Fitting a nanobody to the helical face of an HPt domain

This site posed a problem of mixed chemistry. Its helices presented greasy methionine, valine and leucine side chains alongside small polar groups and charges of both signs, so a binder had to cover nonpolar surface without stranding polar groups away from water. The target was an HPt domain-containing protein from Simiduia, possibly just one domain of it, and the binder was a nanobody.

Target sequence: MARLDQDTINMLKDVMEDEFVALLDTFFEDSVGRIEELEAALAGQDPEAFRRAAHSFKGSAGNLAAQDLAGLCLKAENMGQGKDLTAATELIAEIRTEYDALVPLLNQHR

Starting nanobody: EVQLVESGGGLVKPGGSLRLSCAASGFAFSISTMAWFRQAPGKEREFVSAINWAGSTLYADSVKGRFTISRDNAKNSLYLQMNSLRAEDTAVYYCARDLSLLLSDREDDYDYWGQGTLVTVSS

Modelled complex:
Amino acid sequence: MARLDQDTINMLKDVMEDEFVALLDTFFEDSVGRIEELEAALAGQDPEAFRRAAHSFKGSAGNLAAQDLAGLCLKAENMGQGKDLTAATELIAEIRTEYDALVPLLNQHR
Amino acid sequence: EVQLVESGGGLVKPGGSLRLSCAASGFAFSISTMAWFRQAPGKEREFVSAINWAGSTLYADSVKGRFTISRDNAKNSLYLQMNSLRAEDTAVYYCARDLSLLLSDREDDYDYWGQGTLVTVSS
Repeated sequence: MARLDQDTINMLKDVMEDEFVALLDTFFEDSVGRIEELEAALAGQDPEAFRRAAHSFKGSAGNLAAQDLAGLCLKAENMGQGKDLTAATELIAEIRTEYDALVPLLNQHR
Repeated sequence: EVQLVESGGGLVKPGGSLRLSCAASGFAFSISTMAWFRQAPGKEREFVSAINWAGSTLYADSVKGRFTISRDNAKNSLYLQMNSLRAEDTAVYYCARDLSLLLSDREDDYDYWGQGTLVTVSS
């Protein structure tokens, strides 16, 4: 399982041209907000807010073929859908760790 | 702050035309998938049309051939040209945004919504 599919990223850069940097900037800004939303939803015991934030984050990660992050977001979405946030603290920590590992890899493509 | 503001709704006779606009701000419009949904009184909101960053489009079967979605990235604006309007097209029309690059007809995929603009088709 690749943290980031370099072939897919290179193809996306070619197709999107100048718009690719906008996609990266949007992803970084959105990701910070989504992690905050997950944390707030857990603190507020709001599974639907948790599900929505996770769903959106999964979409953003999918745009960049960040499959490991998207998979963690899918788990978070399912947790919110199931209305059981018992393991959410640990899952958010995994998401943060994966996001942090992606940042330098994505920035190499600027 | 993401904002979507619809306009162009109104009263029109069957067979008539209207053009809806959606002014977008606070996000990278050019790389977003944008859509129109509508909600008739007493019904669930339903998909009308979507357009992605590359200009590919998707239409609900009920509007194919009559409605045309378009975007103007320079003006951060989304449009819906509605022709051959029918009474069943009466609804509040909503502009919606999805950061995914992929077309979607699923309401759940759209994370920001406008206030809606009312279209009434009546004799």

All structures and changes in binding were predicted by a model rather than measured. Numbering ran sequentially along each chain, not by an antibody scheme.

At the start, the binder's Ile31 in CDR1, Trp53 in CDR2 and Leu101 in CDR3 gathered around the target's Met16. Further along CDR3, Asp108, Asp109 and Asp111 met the target's Arg51, His55 and Arg34, respectively. Each candidate carried one or more swaps in the binder and was compared with the incumbent, the best design so far.

1. Scoring of Ala28 to Ser, Arg106 to Ser and Asp108 to Thr placed the candidate far below the starting design in predicted binding. Ala28 in CDR1 and Arg106 in CDR3 had only grazed the target, whereas Asp108 had formed a salt bridge with target Arg51 and a backbone hydrogen bond to His55. Losing the acid was a plausible cause, but the swaps came together and left no reliable pose to inspect.

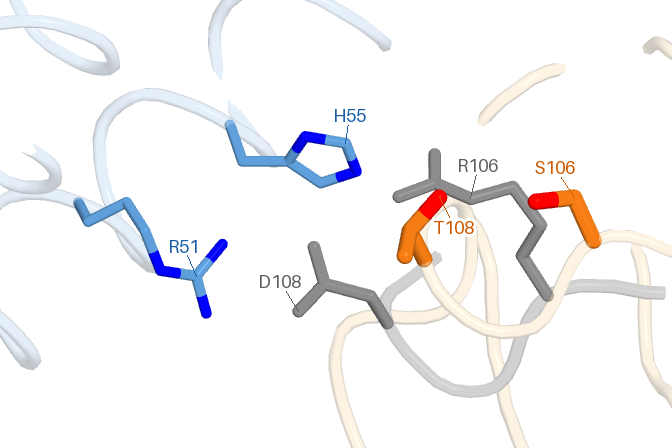
Asp108 to Thr and Arg106 to Ser are shown near target Arg51 and His55, with old side chains gray, new ones orange and target residues blue. Only one of the repeated predictions is pictured each time, with dashes for its possible hydrogen bonds; the text counts only contacts that most of the models share.

2. As a result of Trp53 to Asn, Leu101 to Asn and Asp111 to Gln, predicted affinity fell sharply. Trp53 had rested on target Val15 and Met16, Leu101 had met Met16, Leu23 and Asn63, and Asp111 had paired with Arg34. Small polar amides probably made poor cover for the greasy patch, though the modelled complex was too uncertain to confirm it.

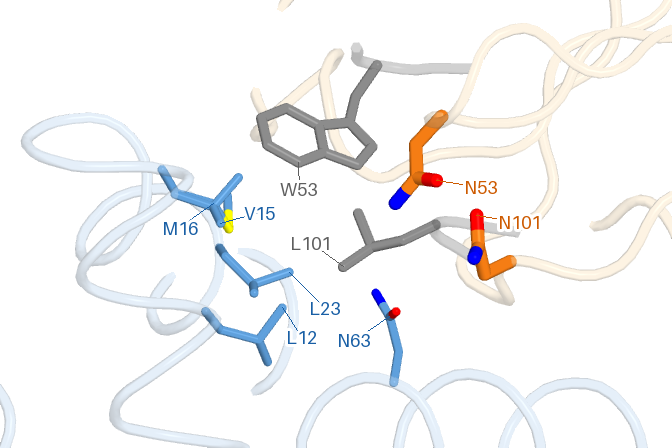
Leu101 to Asn and Trp53 to Asn are shown with target Leu12, Val15, Met16, Leu23 and Asn63.

3. Applied to the starting binder, Ala54 to Arg was predicted to benefit binding. This CDR2 alanine had made no lasting contact, and the longer arginine only brushed target Val15, too little to explain the gain. The candidate became the incumbent, carrying Arg54 forward.

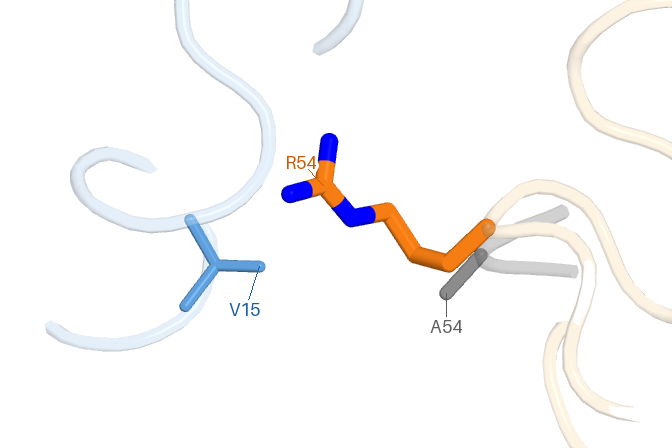
Ala54 to Arg is shown beside target Val15.

4. Scoring of Leu58 to Lys, Asp98 to Ser and Leu99 to Pro put predicted binding above the incumbent's. Positions 58 in CDR2 and 98 in CDR3 had no steady contact before or after. Position 99 shifted from target Thr26 and Asp30 to Ser56 while keeping its backbone hydrogen bond to Asn63, and the binder's Arg97 gained a salt bridge with target Asp30. Proline may have stiffened the loop, or removing the neighboring acid may have freed Arg97. All three swaps were kept.

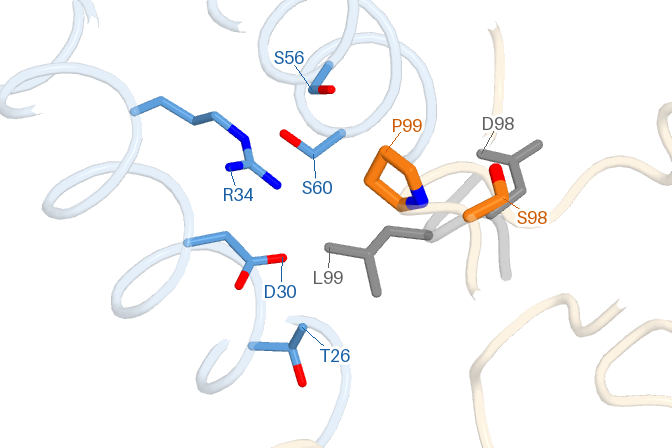
Leu99 to Pro and Asp98 to Ser are shown with target Thr26, Asp30, Arg34, Ser56 and Ser60.

5. With Ser30 to Thr, Asp108 to Tyr and Asp111 to Gly, computed affinity dropped steeply. In CDR1, Thr30 preserved the hydrogen bond to target Glu19. Tyr108 hydrogen-bonded to target Arg51 and Glu77 and lay against Arg51 and His55, Gly111 scarcely reached Arg52, and the binder's Tyr112 gained a hydrogen bond to Arg34. These contacts apparently did not make up for removing both aspartates and their salt bridges.

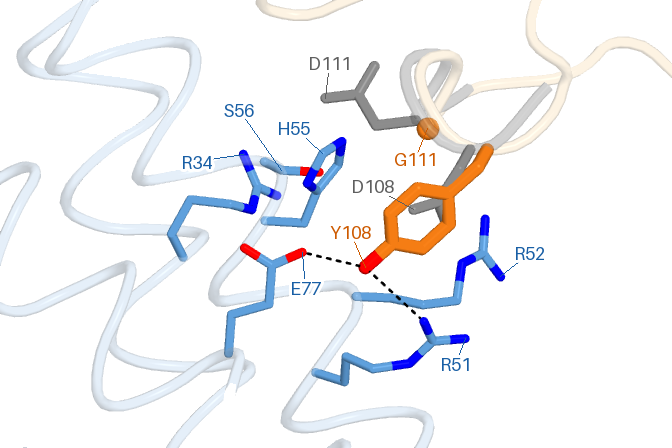
Asp108 to Tyr and Asp111 to Gly are shown with target Arg34, Arg51, Arg52, His55 and Glu77.

6. Applied alone, Ile31 to Val was predicted to be roughly neutral for binding. The shorter side chain still lay against target Met16, Glu19 and Leu23, trading Thr26 for Ala22, while the binder's Tyr112 picked up a hydrogen bond to Arg34. Either branched hydrocarbon seemed to suit this patch, and the incumbent kept Ile31.

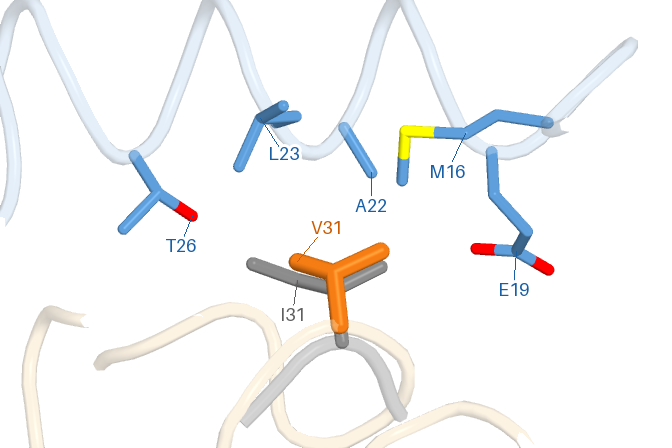
Ile31 to Val is shown among target Met16, Glu19, Ala22, Leu23 and Thr26.

7. Scoring of Ile31 to Trp, Ser100 to Thr, Leu101 to Phe and Asp108 to Gly left predicted binding far below the incumbent's. Ile31 and Leu101 had both leaned on target Leu23, while Ser100 had skimmed Gly59 and Asn63. Aromatic rings may have crowded that surface, and glycine could not supply Asp108's salt bridge, but no dependable pose emerged to test either idea.

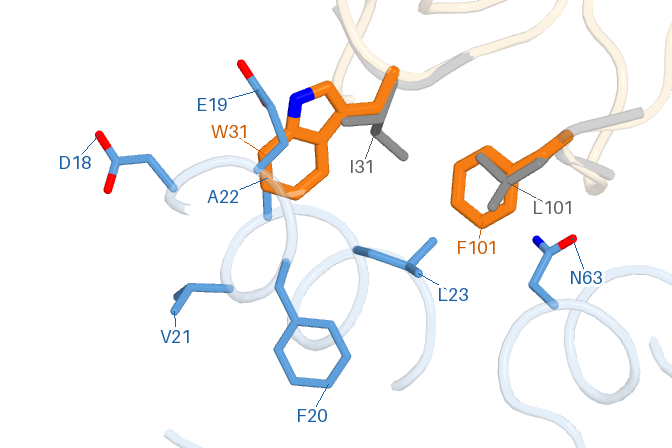
Ile31 to Trp and Leu101 to Phe are laid onto the earlier design's pose, near target Glu19, Ala22, Leu23 and Asn63.

8. After Asp111 to Asn, predicted affinity held about steady. The salt bridge to target Arg34 disappeared, leaving faint contact with Arg34 and Ser56. However, the binder's Tyr112 gained a hydrogen bond to Arg34, and its Arg97 no longer sat near that like charge. These shifts may have offset the loss, suggesting that this bridge was dispensable. The incumbent retained Asp111.

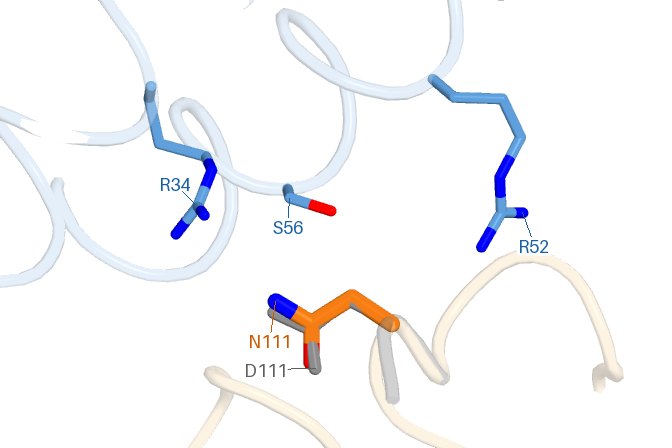
Asp111 to Asn is shown with target Arg34, Arg52 and Ser56.

9. Applied together, Trp53 to Phe, Arg97 to Val and Tyr112 to Glu were predicted to be highly detrimental to binding. The swaps shrank the ring that had covered target Val15 and Met16, removed the partner of target Asp30, and put an acid where Tyr112 of CDR3 had grazed Arg34 and Glu37. Any of these could have mattered, and the binder could not be placed with confidence.

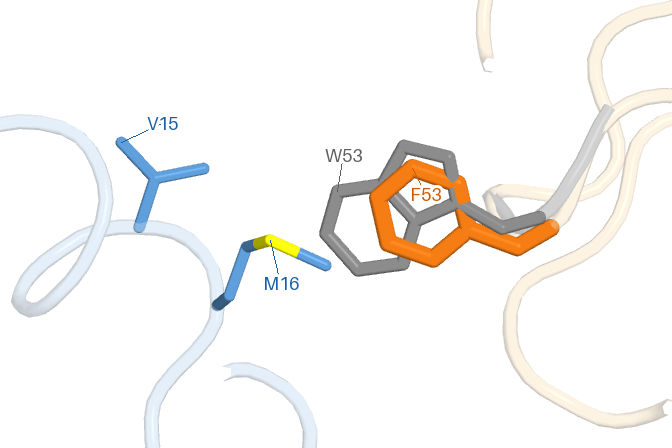
Trp53 to Phe is laid onto the earlier design's pose, beside target Val15 and Met16.

10. Scoring of Ile31 to Val, Ser98 to Asp, Pro99 to Leu and Leu103 to Ala placed modelled binding below the incumbent's. Val31 lost touch with target Thr26, and position 99 moved from Ser56 to Ser60, still bonded through the backbone to Asn63. Positions 98 and 103 made no steady contact. Since Val31 alone had been neutral, suspicion fell on the CDR3 swaps, two of which undid changes from candidate 4.

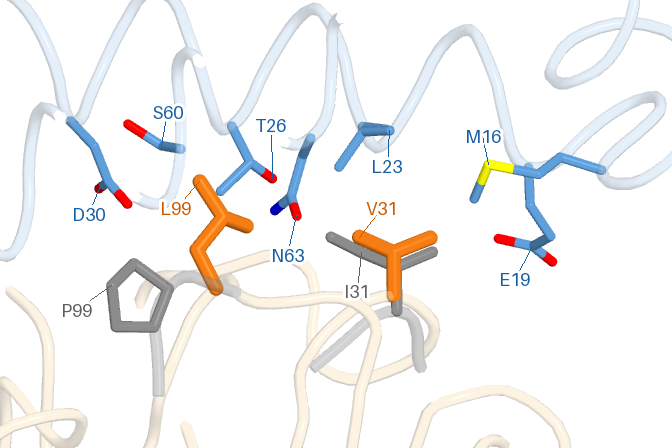
Ile31 to Val and Pro99 to Leu are shown with target Met16, Leu23, Thr26, Ser60 and Asn63.

11. As a result of Ile31 to Arg, Arg97 to Tyr, Asp108 to Tyr and Asp111 to Ser, expected affinity decreased greatly. A charge replaced the hydrocarbon beside target Met16 and Leu23, and the salt-bridge partners of target Asp30, Arg51 and Arg34 all went at once. Both kinds of surface were probably mismatched, although no trustworthy pose resulted.

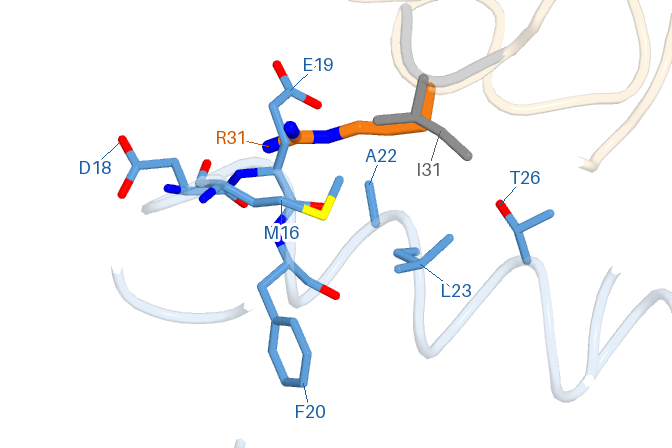
Ile31 to Arg is laid onto the earlier design's pose, near target Met16, Glu19, Ala22, Leu23 and Thr26.

12. Applied to the incumbent, Ile31 to Val, Ser32 to Ala, Leu102 to Lys and Asp105 to Pro were predicted to help binding. Val31 again exchanged target Thr26 for Ala22. Position 32 in CDR1 and positions 102 and 105 in CDR3 had no stable contact in either form, and the binder's Asp111 came near the like-charged target Asp30. These contacts did not explain the gain, which may have involved loop shape. All four swaps went forward.

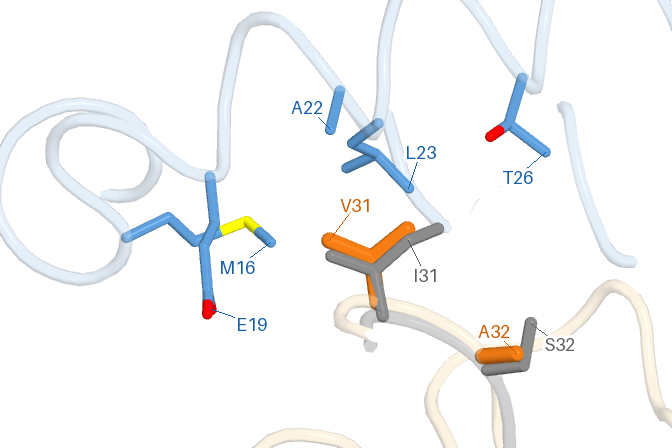
Ile31 to Val and Ser32 to Ala are shown with target Met16, Glu19, Ala22, Leu23 and Thr26.

13. Scoring of Ser30 to Arg, Val31 to Tyr, Trp53 to Phe and Pro99 to His put predicted binding far below the new incumbent's. Ser30 had by then only grazed target Glu19, but Val31 and Trp53 had both met Met16, and Pro99 had sat against Ser56. Extra bulk at 31 or 99, or a smaller ring at 53, might have spoiled the fit, but the new arrangement remained uncertain.

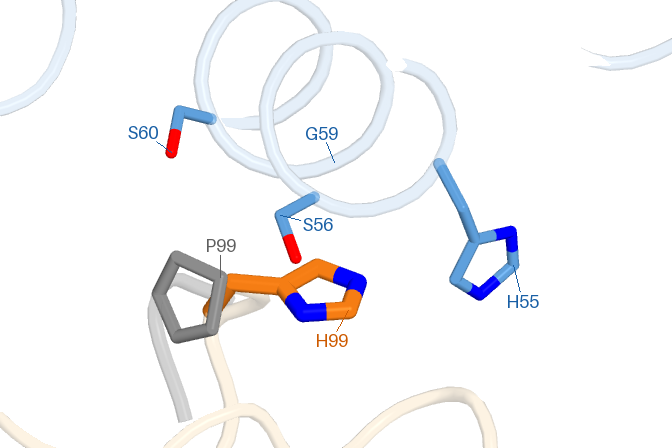
Pro99 to His is shown with target His55, Ser56, Gly59 and Ser60.

14. Following Asp109 to Pro, computed affinity fell a long way. The aspartate's hydrogen bond to target His55 gave way to a glancing contact. The binder's Asp108 settled against His55 and its Asp111 hydrogen-bonded to Ser56, evidently without compensating. This lone swap pointed to position 109, though proline could have hurt by constraining the backbone as well as by removing the bond.

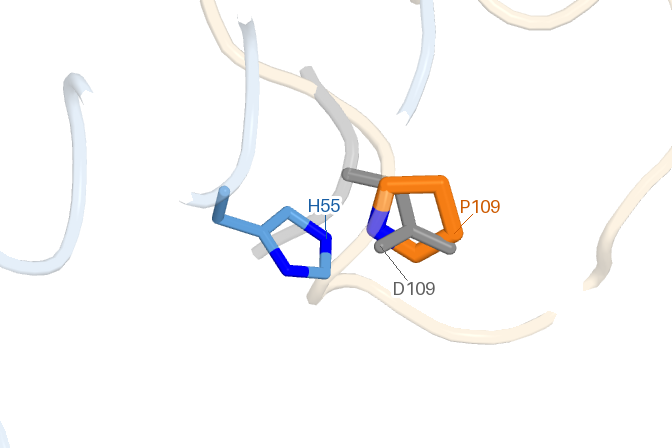
Asp109 to Pro is shown beside target His55.

15. Applied by itself, Leu101 to Trp was predicted to harm binding severely. Tryptophan kept leucine's contacts with target Leu23 and Asn63, including the backbone hydrogen bond, and also reached Leu12 and Met16. The binder's Ser100 settled on target Gly59, and its Asp111 no longer lay near Asp30. These seemingly favorable contacts did not explain the loss; perhaps the large ring fitted only with strain.

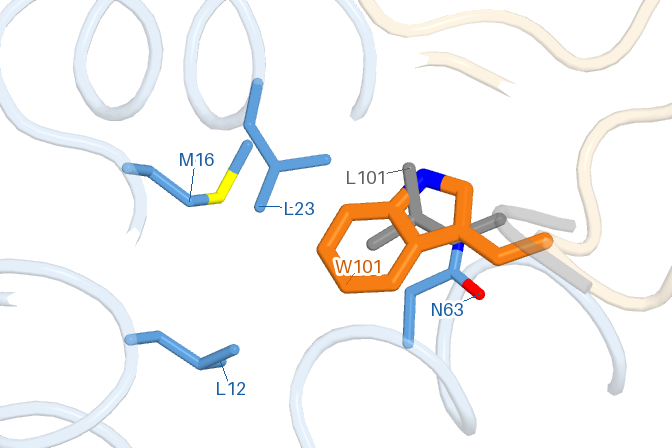
Leu101 to Trp is shown among target Leu12, Met16, Leu23 and Asn63.

16. Scoring of Val31 to His placed predicted binding below the incumbent's. Histidine lay against target Ala22, Leu23 and Thr26, hydrogen-bonding to Thr26 and the backbone of Ala22, but gave up valine's contacts with Met16 and Glu19. The new polar bonds seemed worth less than compact nonpolar packing.

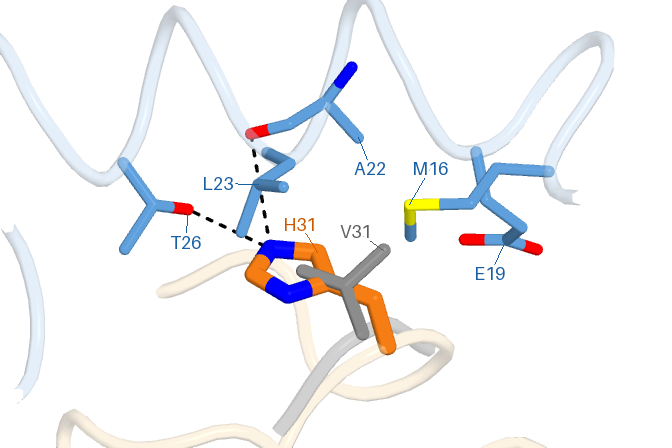
Val31 to His is shown among target Met16, Glu19, Ala22, Leu23 and Thr26.

17. As a result of Trp53 to Tyr, Arg97 to His, Arg106 to Lys and Asp109 to Gln, predicted affinity decreased sharply. Arg106 had merely brushed target His55, but Trp53 had covered Val15 and Met16, Arg97 had paired with Asp30, and Asp109 had hydrogen-bonded to His55. Even related side chains may have lacked the necessary shape or charge, though there was no reliable pose to show which.

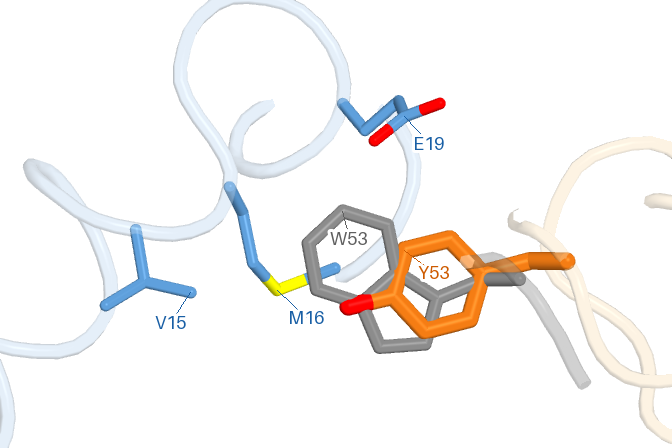
Trp53 to Tyr is shown with target Val15, Met16 and Glu19.

The best design overall was candidate 12, with a confidently modelled interface and far better predicted binding than the start. It carried Ile31 to Val, Ser32 to Ala, Ala54 to Arg, Leu58 to Lys, Asp98 to Ser, Leu99 to Pro, Leu102 to Lys and Asp105 to Pro.

Final nanobody: EVQLVESGGGLVKPGGSLRLSCAASGFAFSVATMAWFRQAPGKEREFVSAINWRGSTKYADSVKGRFTISRDNAKNSLYLQMNSLRAEDTAVYYCARSPSLKLSPREDDYDYWGQGTLVTVSS

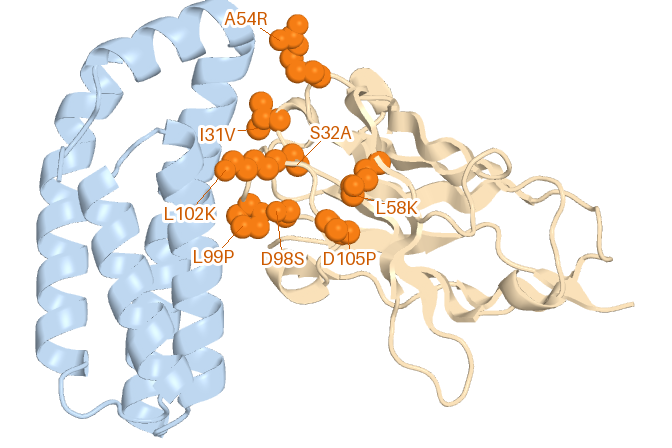
The whole final complex is shown with the target pale blue, the binder pale orange and side chains that differ from the start as orange spheres.

Over the target's Val15, Met16 and Leu23, the predictions favored nonpolar binder residues of particular sizes: valine or isoleucine at 31, leucine at 101, and tryptophan at 53, though that ring was never swapped alone. In CDR3 they favored Ser98 and Pro99, tested only within groups, with Arg97 facing target Asp30 and positions 99 and 101 making backbone hydrogen bonds to Asn63. They also favored Asp109 for target His55 and, less directly, Asp108 for Arg51 and Arg52, while position 111 accepted either aspartate or asparagine.

The clearest things to avoid were histidine at 31, tryptophan at 101 and proline at 109. Every combination that removed Trp53, Arg97 or Asp108, or put a large side chain at 31, was also predicted to bind far worse.